Client: The target is a type II toxin-antitoxin system RelE/ParE family toxin from Bacteroidota: MEKRFEVVFLEQAIDFMSKVDKKAKAKIYYNLDKAKLGLDPKLFKKLTDDIWEFRTKYAGLQYRLFAFWDRTGKTETLVILTHGMVKKTDKVPKAEIEKAKQIRTEYFEQ

The starting nanobody is: QLQLVESGGGLVQAGGSMRLSCAASGFISYYRAGWHRQAPGKQRELVAKIEDDNTYYDDSVKGRFTISRDNTKNTVYLQMNSLKVEDTAVYYCAALVRDGGILFEYWGQGTQVTVSS

Predicted structure:
Amino acid sequence: MEKRFEVVFLEQAIDFMSKVDKKAKAKIYYNLDKAKLGLDPKLFKKLTDDIWEFRTKYAGLQYRLFAFWDRTGKTETLVILTHGMVKKTDKVPKAEIEKAKQIRTEYFEQ
Amino acid sequence: QLQLVESGGGLVQAGGSMRLSCAASGFISYYRAGWHRQAPGKQRELVAKIEDDNTYYDDSVKGRFTISRDNTKNTVYLQMNSLKVEDTAVYYCAALVRDGGILFEYWGQGTQVTVSS
Repeated sequence: MEKRFEVVFLEQAIDFMSKVDKKAKAKIYYNLDKAKLGLDPKLFKKLTDDIWEFRTKYAGLQYRLFAFWDRTGKTETLVILTHGMVKKTDKVPKAEIEKAKQIRTEYFEQ
Repeated sequence: QLQLVESGGGLVQAGGSMRLSCAASGFISYYRAGWHRQAPGKQRELVAKIEDDNTYYDDSVKGRFTISRDNTKNTVYLQMNSLKVEDTAVYYCAALVRDGGILFEYWGQGTQVTVSS
């Protein structure tokens, strides 16, 4: 089966995953792999013009990994994970979206 | 956890040469690797990167620096020739490393390069 993109974990996304329970981490990886095979808004959803989120629900907790697309490569399309959070409220805080935007800016300027 | 370790930095006179190395702690496959530098009081800047068969160089180092890699040693190099005082900086290795179908970005701790006149 052809995948639509490769996933890249940046430093803060790696750090977030290091703090996630082992079973929740496994579910998150499973959902990332599933999202590569087809667009499913329950798994991977656009938040803004540039920022997307991966969504995982496990053991009553809602996990979010914020992301953006990098289509500058010739051979592979990348989805870049900036950082993650456990969602505590009805909405993703604006500050987390702005943090993802700042990381995206730094990524393309480096 | 995987670590990137820079080596080869130090003091060199202007006009001299130096080779930086970036070695990974373990057997890995690089997707993209690069060198960045940060001079005192300045922002970190990309110096050179290598992705597949493509290389990129900042204009300030083009023709003087060469990035390369040795896949058999899991090592990335930065050959720096015709060094100038303005090349003085801490040099950082960064790489996207493939592990289990996923790419991870790693950074080294940096190595000091000092170019004296």

Consultant: Every structure and binding outcome here is a prediction, with no measurement behind it.

Client: Numbering each chain sequentially, the first trial changes the binder's Phe104 to Val and Glu105 to Ile, both in CDR3. Phe104 rests on target Phe9 and Ile14, while Glu105 pairs backbones with Phe9 and touches Leu10. What happens?

Consultant: Computed binding goes down sharply, and no reliable pose emerges. Valine may cover too little of that hydrophobic patch, but the two replacements cannot be judged separately. The starting design remains the running best.

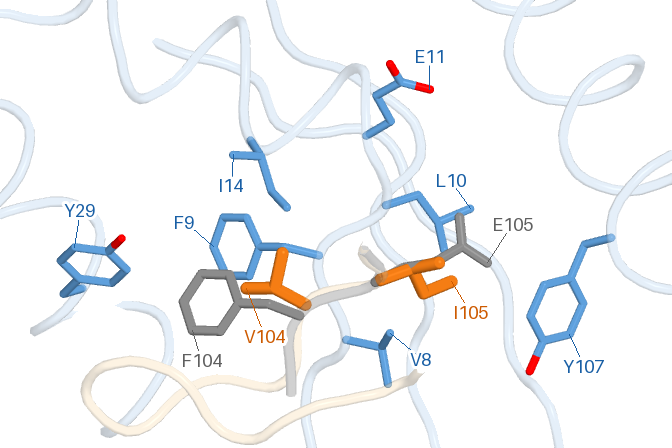
Phe104 to Val and Glu105 to Ile are overlaid on the earlier pose near target Phe9, Leu10 and Ile14, with old side chains gray, new ones orange and target residues blue. Throughout, dashed lines are the polar contacts of just the one model drawn; the text follows the consensus of the predictions, so the two can differ.

Client: What about Leu103 to Lys in CDR3? The leucine lies against target Val8, and its backbone hydrogen-bonds to those of Val7 and Phe9.

Consultant: This is expected to reduce affinity greatly. The binder cannot be placed with confidence. Probably a charged side chain suits the nonpolar surface of that target strand poorly.

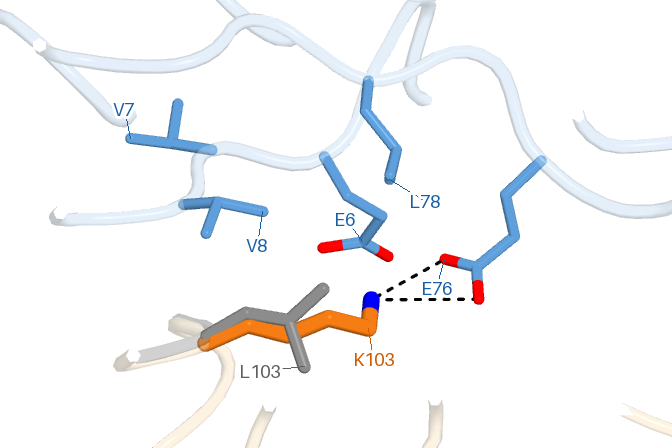
Leu103 to Lys is shown beside target Glu6, Val7 and Val8.

Client: And Arg32 to Val with Glu105 to Asn? Arg32, in CDR1, forms a salt bridge with target Asp70 and a hydrogen bond with Tyr107. Glu105 lies along target Phe9 and Leu10.

Consultant: There is a large drop in computed binding, with no dependable pose. Losing the arginine's polar contacts could matter, as could the shorter asparagine beside Leu10, but neither is isolated.

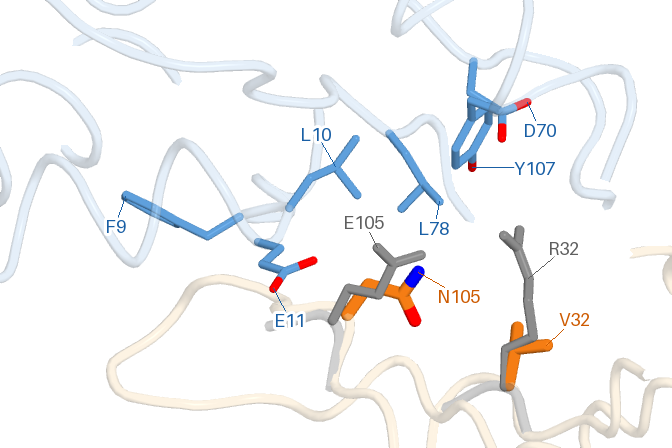
Arg32 to Val and Glu105 to Asn are overlaid on the earlier pose near target Leu10, Asp70 and Tyr107.

Client: Next come Tyr31 to Leu in CDR1 and Arg98 to Ile in CDR3. The tyrosine leans on target Glu76 and Leu78, and the arginine forms salt bridges with Glu6 and Glu76.

Consultant: The pair is expected to reduce affinity severely, and the pose is uncertain. Isoleucine cannot pair with those acidic side chains, which is a plausible cause, though the leucine may contribute.

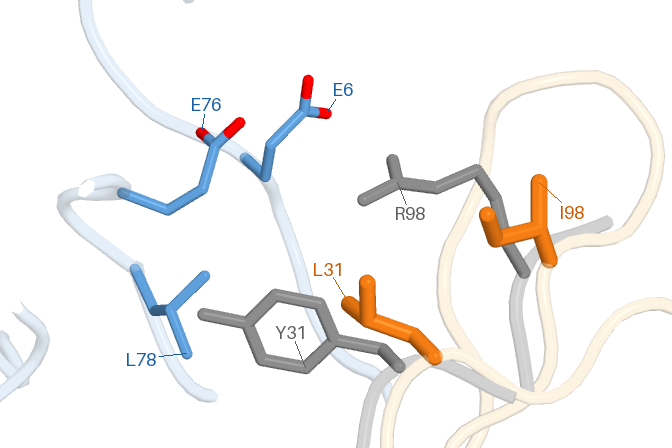
Tyr31 to Leu and Arg98 to Ile appear with target Glu6, Glu76 and Leu78.

Client: How does Tyr106 to Gln fare? This CDR3 tyrosine only grazes target Ile14.

Consultant: Computed binding goes down steeply, leaving no trustworthy pose. So light a contact does not explain that; perhaps the ring helps hold the loop in shape.

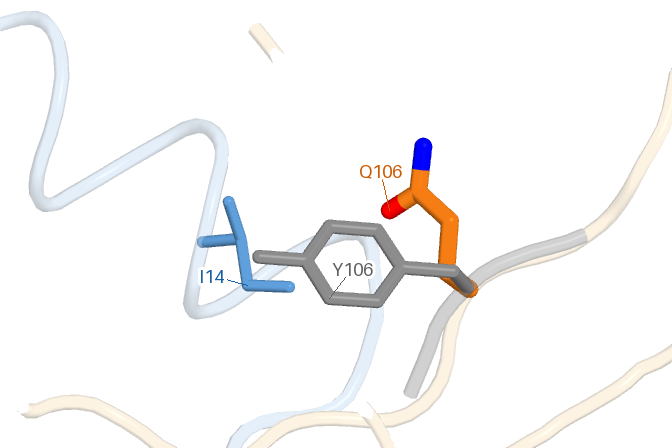
Tyr106 to Gln is overlaid on the earlier pose beside target Ile14.

Client: What of Tyr31 to Lys with Gly101 to Tyr? Tyr31 sits on target Glu76 and Leu78, and the backbone of Gly101, in CDR3, hydrogen-bonds to target Lys36.

Consultant: Predicted affinity is about level. The binder adopts a different pose, where Lys31 forms a salt bridge with target Asp70 and touches Leu78, while Tyr101 lies against target Phe9 and pairs with its backbone. This seems an even exchange of contacts, and the starting design stays the running best.

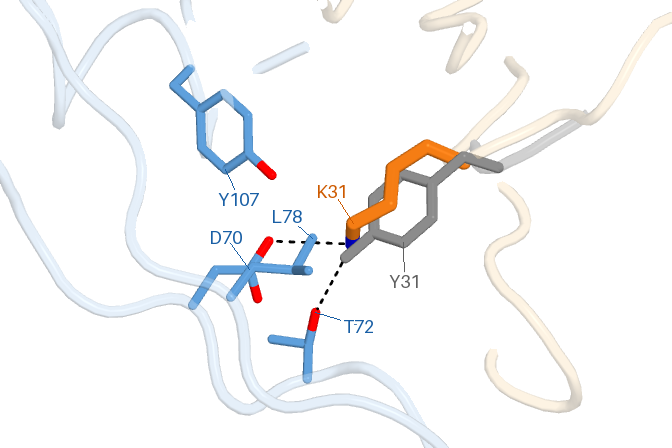
Tyr31 to Lys is shown near target Asp70 and Leu78, with the old binder overlaid on the new pose.

Client: And Asp52 to Ser in CDR2, where the aspartate just brushes target Thr75?

Consultant: That is expected to enhance affinity, and it becomes the running best. Serine also hardly touches Thr75, but the binder's Tyr31 and Glu51 now hydrogen-bond to that threonine. Meanwhile, Arg32 loses its salt bridge to target Asp70, and Arg98 loses its bridge to target Glu76 and sits near the like-charged Lys3. A small neutral residue may let its neighbours settle against Thr75, though these mixed changes offer no clear explanation.

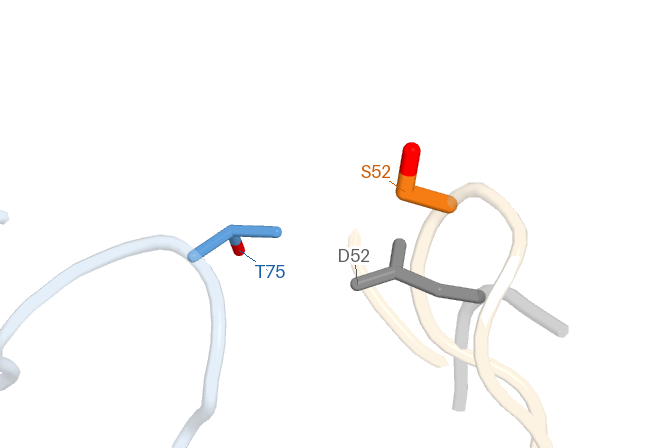
Asp52 to Ser is shown beside target Thr75.

Client: With Ser52 carried forward, what does Leu103 to Lys do? The leucine still covers target Val8 and pairs backbones with Val7 and Phe9.

Consultant: Computed binding again goes far down, without a credible pose. The repeat supports the inference that lysine's charge is unwelcome beside Val8.

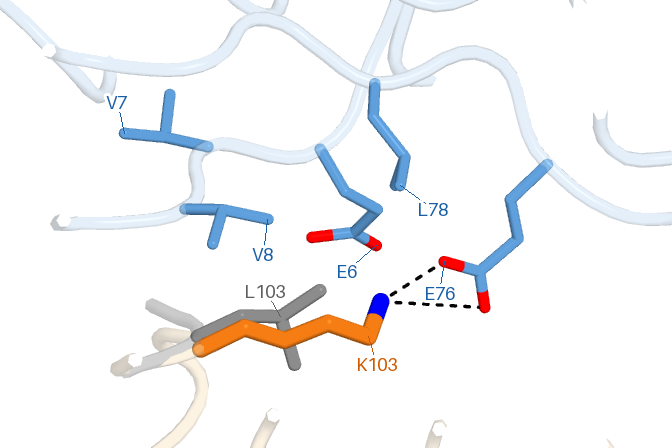
Leu103 to Lys appears with target Val7, Val8 and Leu78.

Client: Suppose Leu103 to Lys comes with Glu105 to His? Between them, the old residues follow the target from Val7 to Leu10.

Consultant: A large loss of affinity is expected, and the binder has no settled placement. Lysine alone does similar damage, so this says little about histidine.

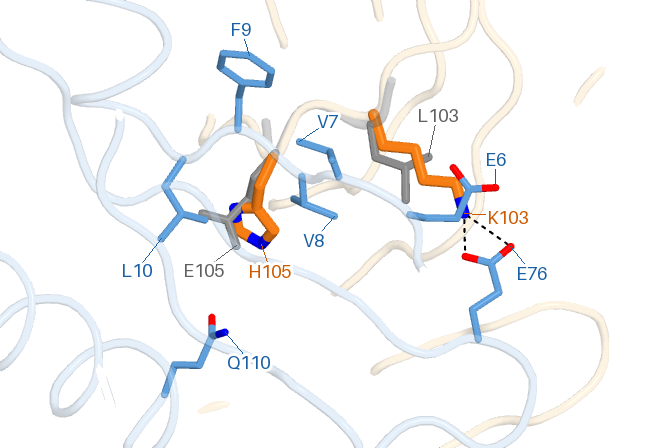
Leu103 to Lys and Glu105 to His are shown along target Glu6 through Leu10.

Client: What about Gly101 to Trp? The glycine's contact is its backbone hydrogen bond to target Lys36.

Consultant: Computed binding goes down. Tryptophan reaches Tyr29, Leu32, Asp33 and Lys36 on a target helix, but the hydrogen bond is gone. That bond, or glycine's backbone freedom, may be worth more than the added packing. Gly101 stays.

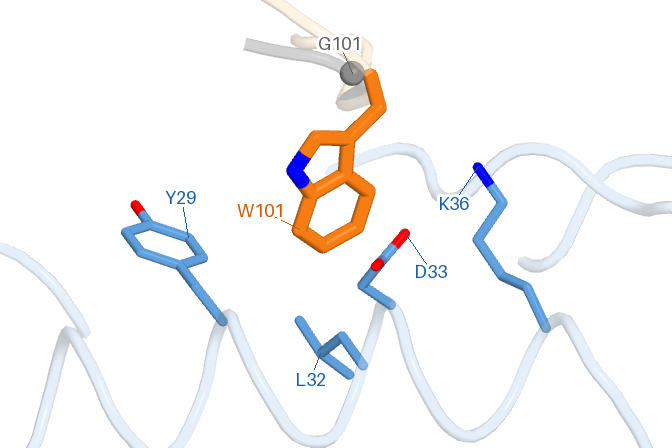
Gly101 to Trp appears with target Tyr29, Leu32, Asp33 and Lys36.

Client: And Tyr31 to Ala? In the running best, this tyrosine hydrogen-bonds to target Thr75 and rests on Glu76 and Leu78.

Consultant: Expected affinity hardly moves, and the replacement is not kept. Alanine makes no lasting contact, and the binder's Glu51 also loses its bond to Thr75. Those interactions apparently add little overall, which casts doubt on them as the reason Ser52 helps.

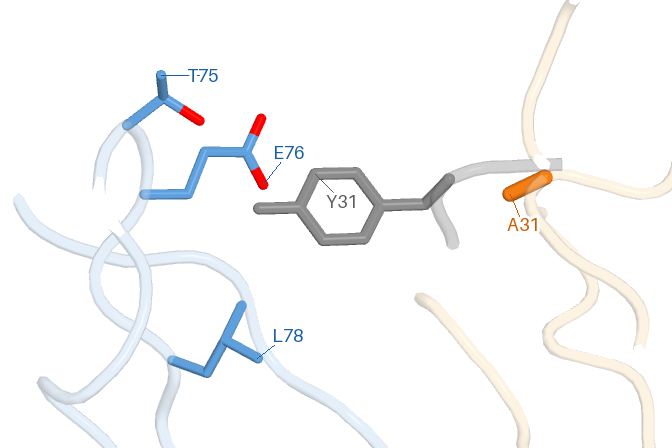
Tyr31 to Ala is shown near target Thr75, Glu76 and Leu78.

Client: The next trial combines Tyr31 to Asn with Leu103 to Phe. Tyr31 has those same contacts, and Leu103 lies on target Val8 between its backbone bonds.

Consultant: Together they are expected to reduce affinity. Asn31 has no stable partner, and Glu51 lets go of target Thr75. Phe103 keeps the backbone pairing and touches target Glu6 as well as Val8. Alanine sheds the same contacts without penalty, so the cause is unclear.

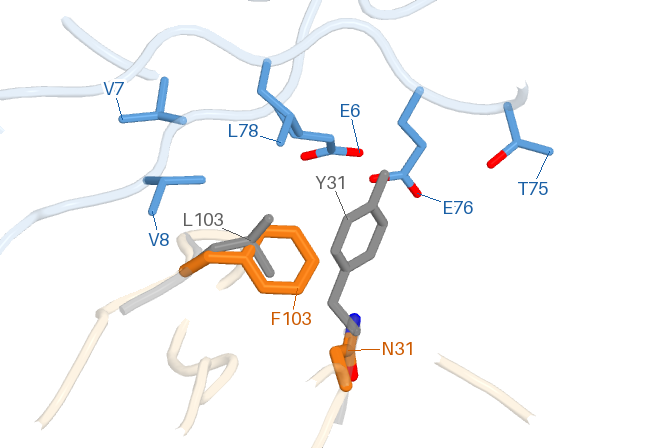
Tyr31 to Asn and Leu103 to Phe appear with target Glu6, Val8, Thr75 and Leu78.

Client: What about Ile102 to Trp with Glu105 to His? Ile102, in CDR3, touches target Phe9 and Tyr29, while Glu105 pairs backbones with Phe9 and meets Leu10.

Consultant: Computed binding goes up, and both replacements enter the running best. Trp102 spans the target's strand residues Val7 and Phe9 and its helix residues Tyr29, Leu32, Asp33 and Lys36. His105 keeps the glutamate's contacts, while Tyr31 and Glu51 lose their bonds to target Thr75. The broad indole ring plausibly fills the space between strand and helix better than isoleucine, although histidine may share the credit.

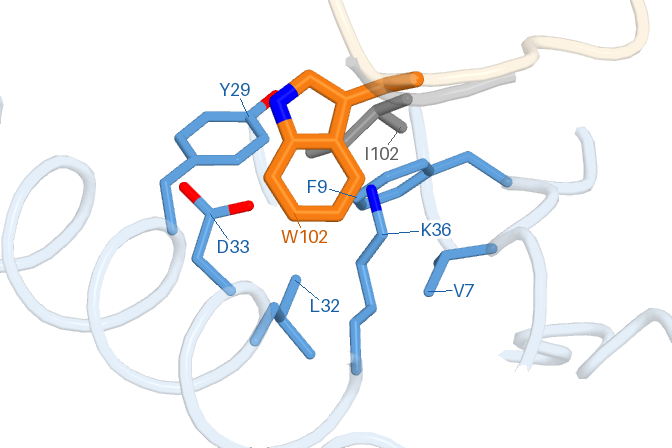
Ile102 to Trp is shown among target Val7, Phe9, Tyr29, Leu32, Asp33 and Lys36.

Client: From there, what does His105 to Phe do? The histidine bonds to the backbone of target Phe9 and lies against Leu10.

Consultant: It leaves computed binding essentially unchanged, so His105 remains. Phenylalanine makes the same contacts, suggesting that either ring can cover Leu10 while the backbone supplies the hydrogen bonding.

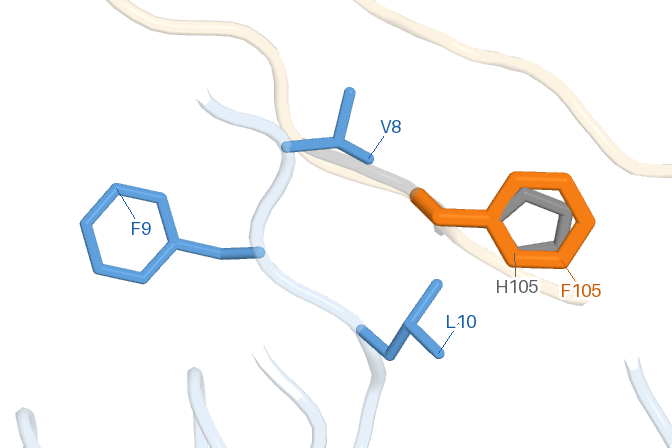
His105 to Phe appears beside target Val8, Phe9 and Leu10.

Client: And Arg32 to Val with Leu103 to Phe? By now Arg32 only skims target Asp70 and Tyr107, while Leu103 keeps its place along Val7, Val8 and Phe9.

Consultant: No real change in affinity is expected, and neither is kept. Val32 has no steady contact, while Phe103 preserves the strand pairing and adds target Glu6. The binder's Gln43 gains a hydrogen bond to target Glu109, but Arg98 loses its bridge to Glu6. Gains and losses may cancel.

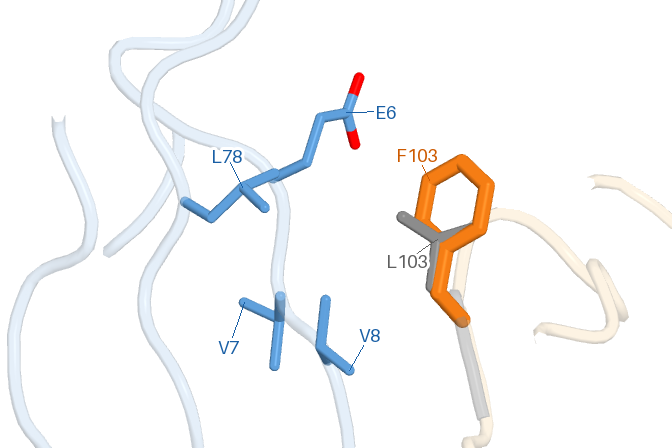
Leu103 to Phe is shown with target Glu6, Val7, Val8 and Leu78.

Client: How about Tyr31 to Val? The tyrosine now rests only on target Leu78.

Consultant: This replacement is expected to enhance affinity and joins the running best. Valine makes no persistent contact with the target, so contacts do not explain the gain. An effect on the shape of CDR1 is one possibility.

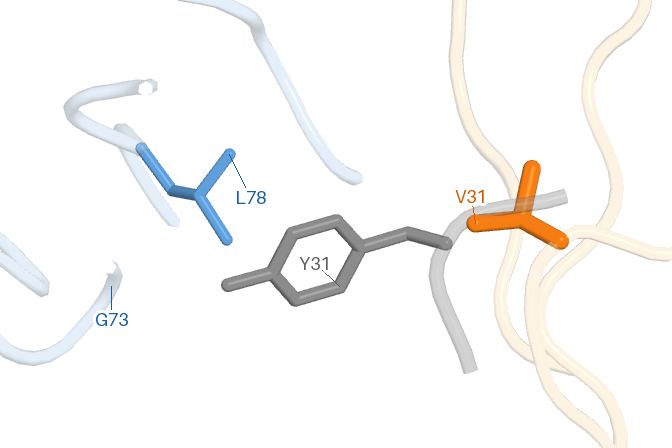
Tyr31 to Val appears near target Gly73 and Leu78.

Client: And Leu103 to Tyr? The leucine still touches target Val8 and pairs backbones with Val7 and Phe9.

Consultant: Computed binding holds about steady, so leucine stays. Tyrosine retains the backbone bonds and lies across target Glu6, Val7 and Val8, while the binder's Arg98 comes near target Lys3. Repulsion between those positive charges may offset the wider packing.

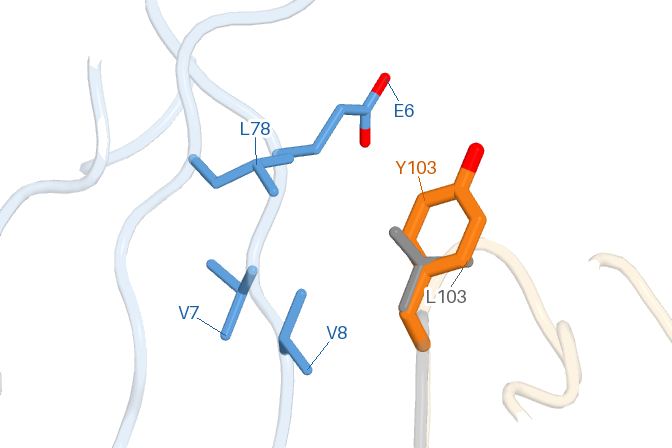
Leu103 to Tyr is shown beside target Glu6, Val7, Val8 and Leu78.

Client: Which design is best overall?

Consultant: The one carrying Tyr31 to Val, Asp52 to Ser, Ile102 to Trp and Glu105 to His. Its computed binding is far above that of the start, and its interface is confidently predicted. Its sequence is: QLQLVESGGGLVQAGGSMRLSCAASGFISYVRAGWHRQAPGKQRELVAKIESDNTYYDDSVKGRFTISRDNTKNTVYLQMNSLKVEDTAVYYCAALVRDGGWLFHYWGQGTQVTVSS

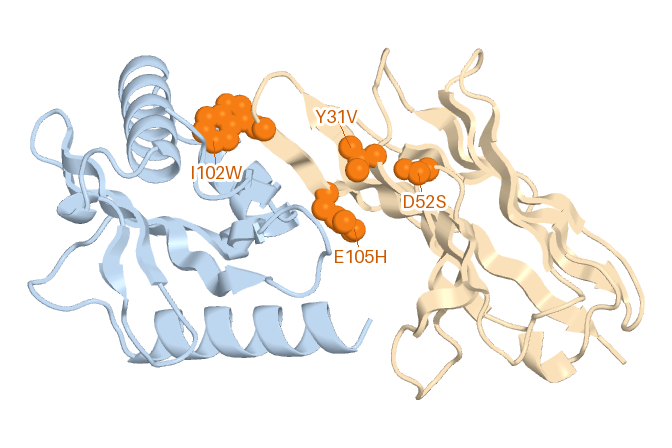
The whole final complex shows the target in pale blue and the binder in pale orange, with side chains that differ from the start as orange spheres.

Client: So what does this target want from a binder?

Consultant: The predictions favor a CDR3 that runs alongside the target's strand, with binder positions 103 and 105 pairing backbones with Val7 and Phe9. Position 103 suits leucine or an aromatic side chain over target Val8, and 105 accepts histidine or phenylalanine against Leu10. They also favor a large aromatic at 102 between strand and helix, though that is seen only together with His105, and glycine at 101, bonding to target Lys36.

Around that core, Phe104 covers target Phe9 and Ile14, Tyr106 also meets Ile14, Arg98 pairs with target Glu6, and the framework's Trp107 rests on target Gln110. Val31 and Ser52 are favored despite making little direct contact.

The predictions argue against lysine at 103, tryptophan at 101 and glutamine at 106. Valine at 104 and isoleucine at 98 are also suspect, as are isoleucine and asparagine at 105, although each appears only alongside another replacement. Added contacts alone do not reliably raise computed binding.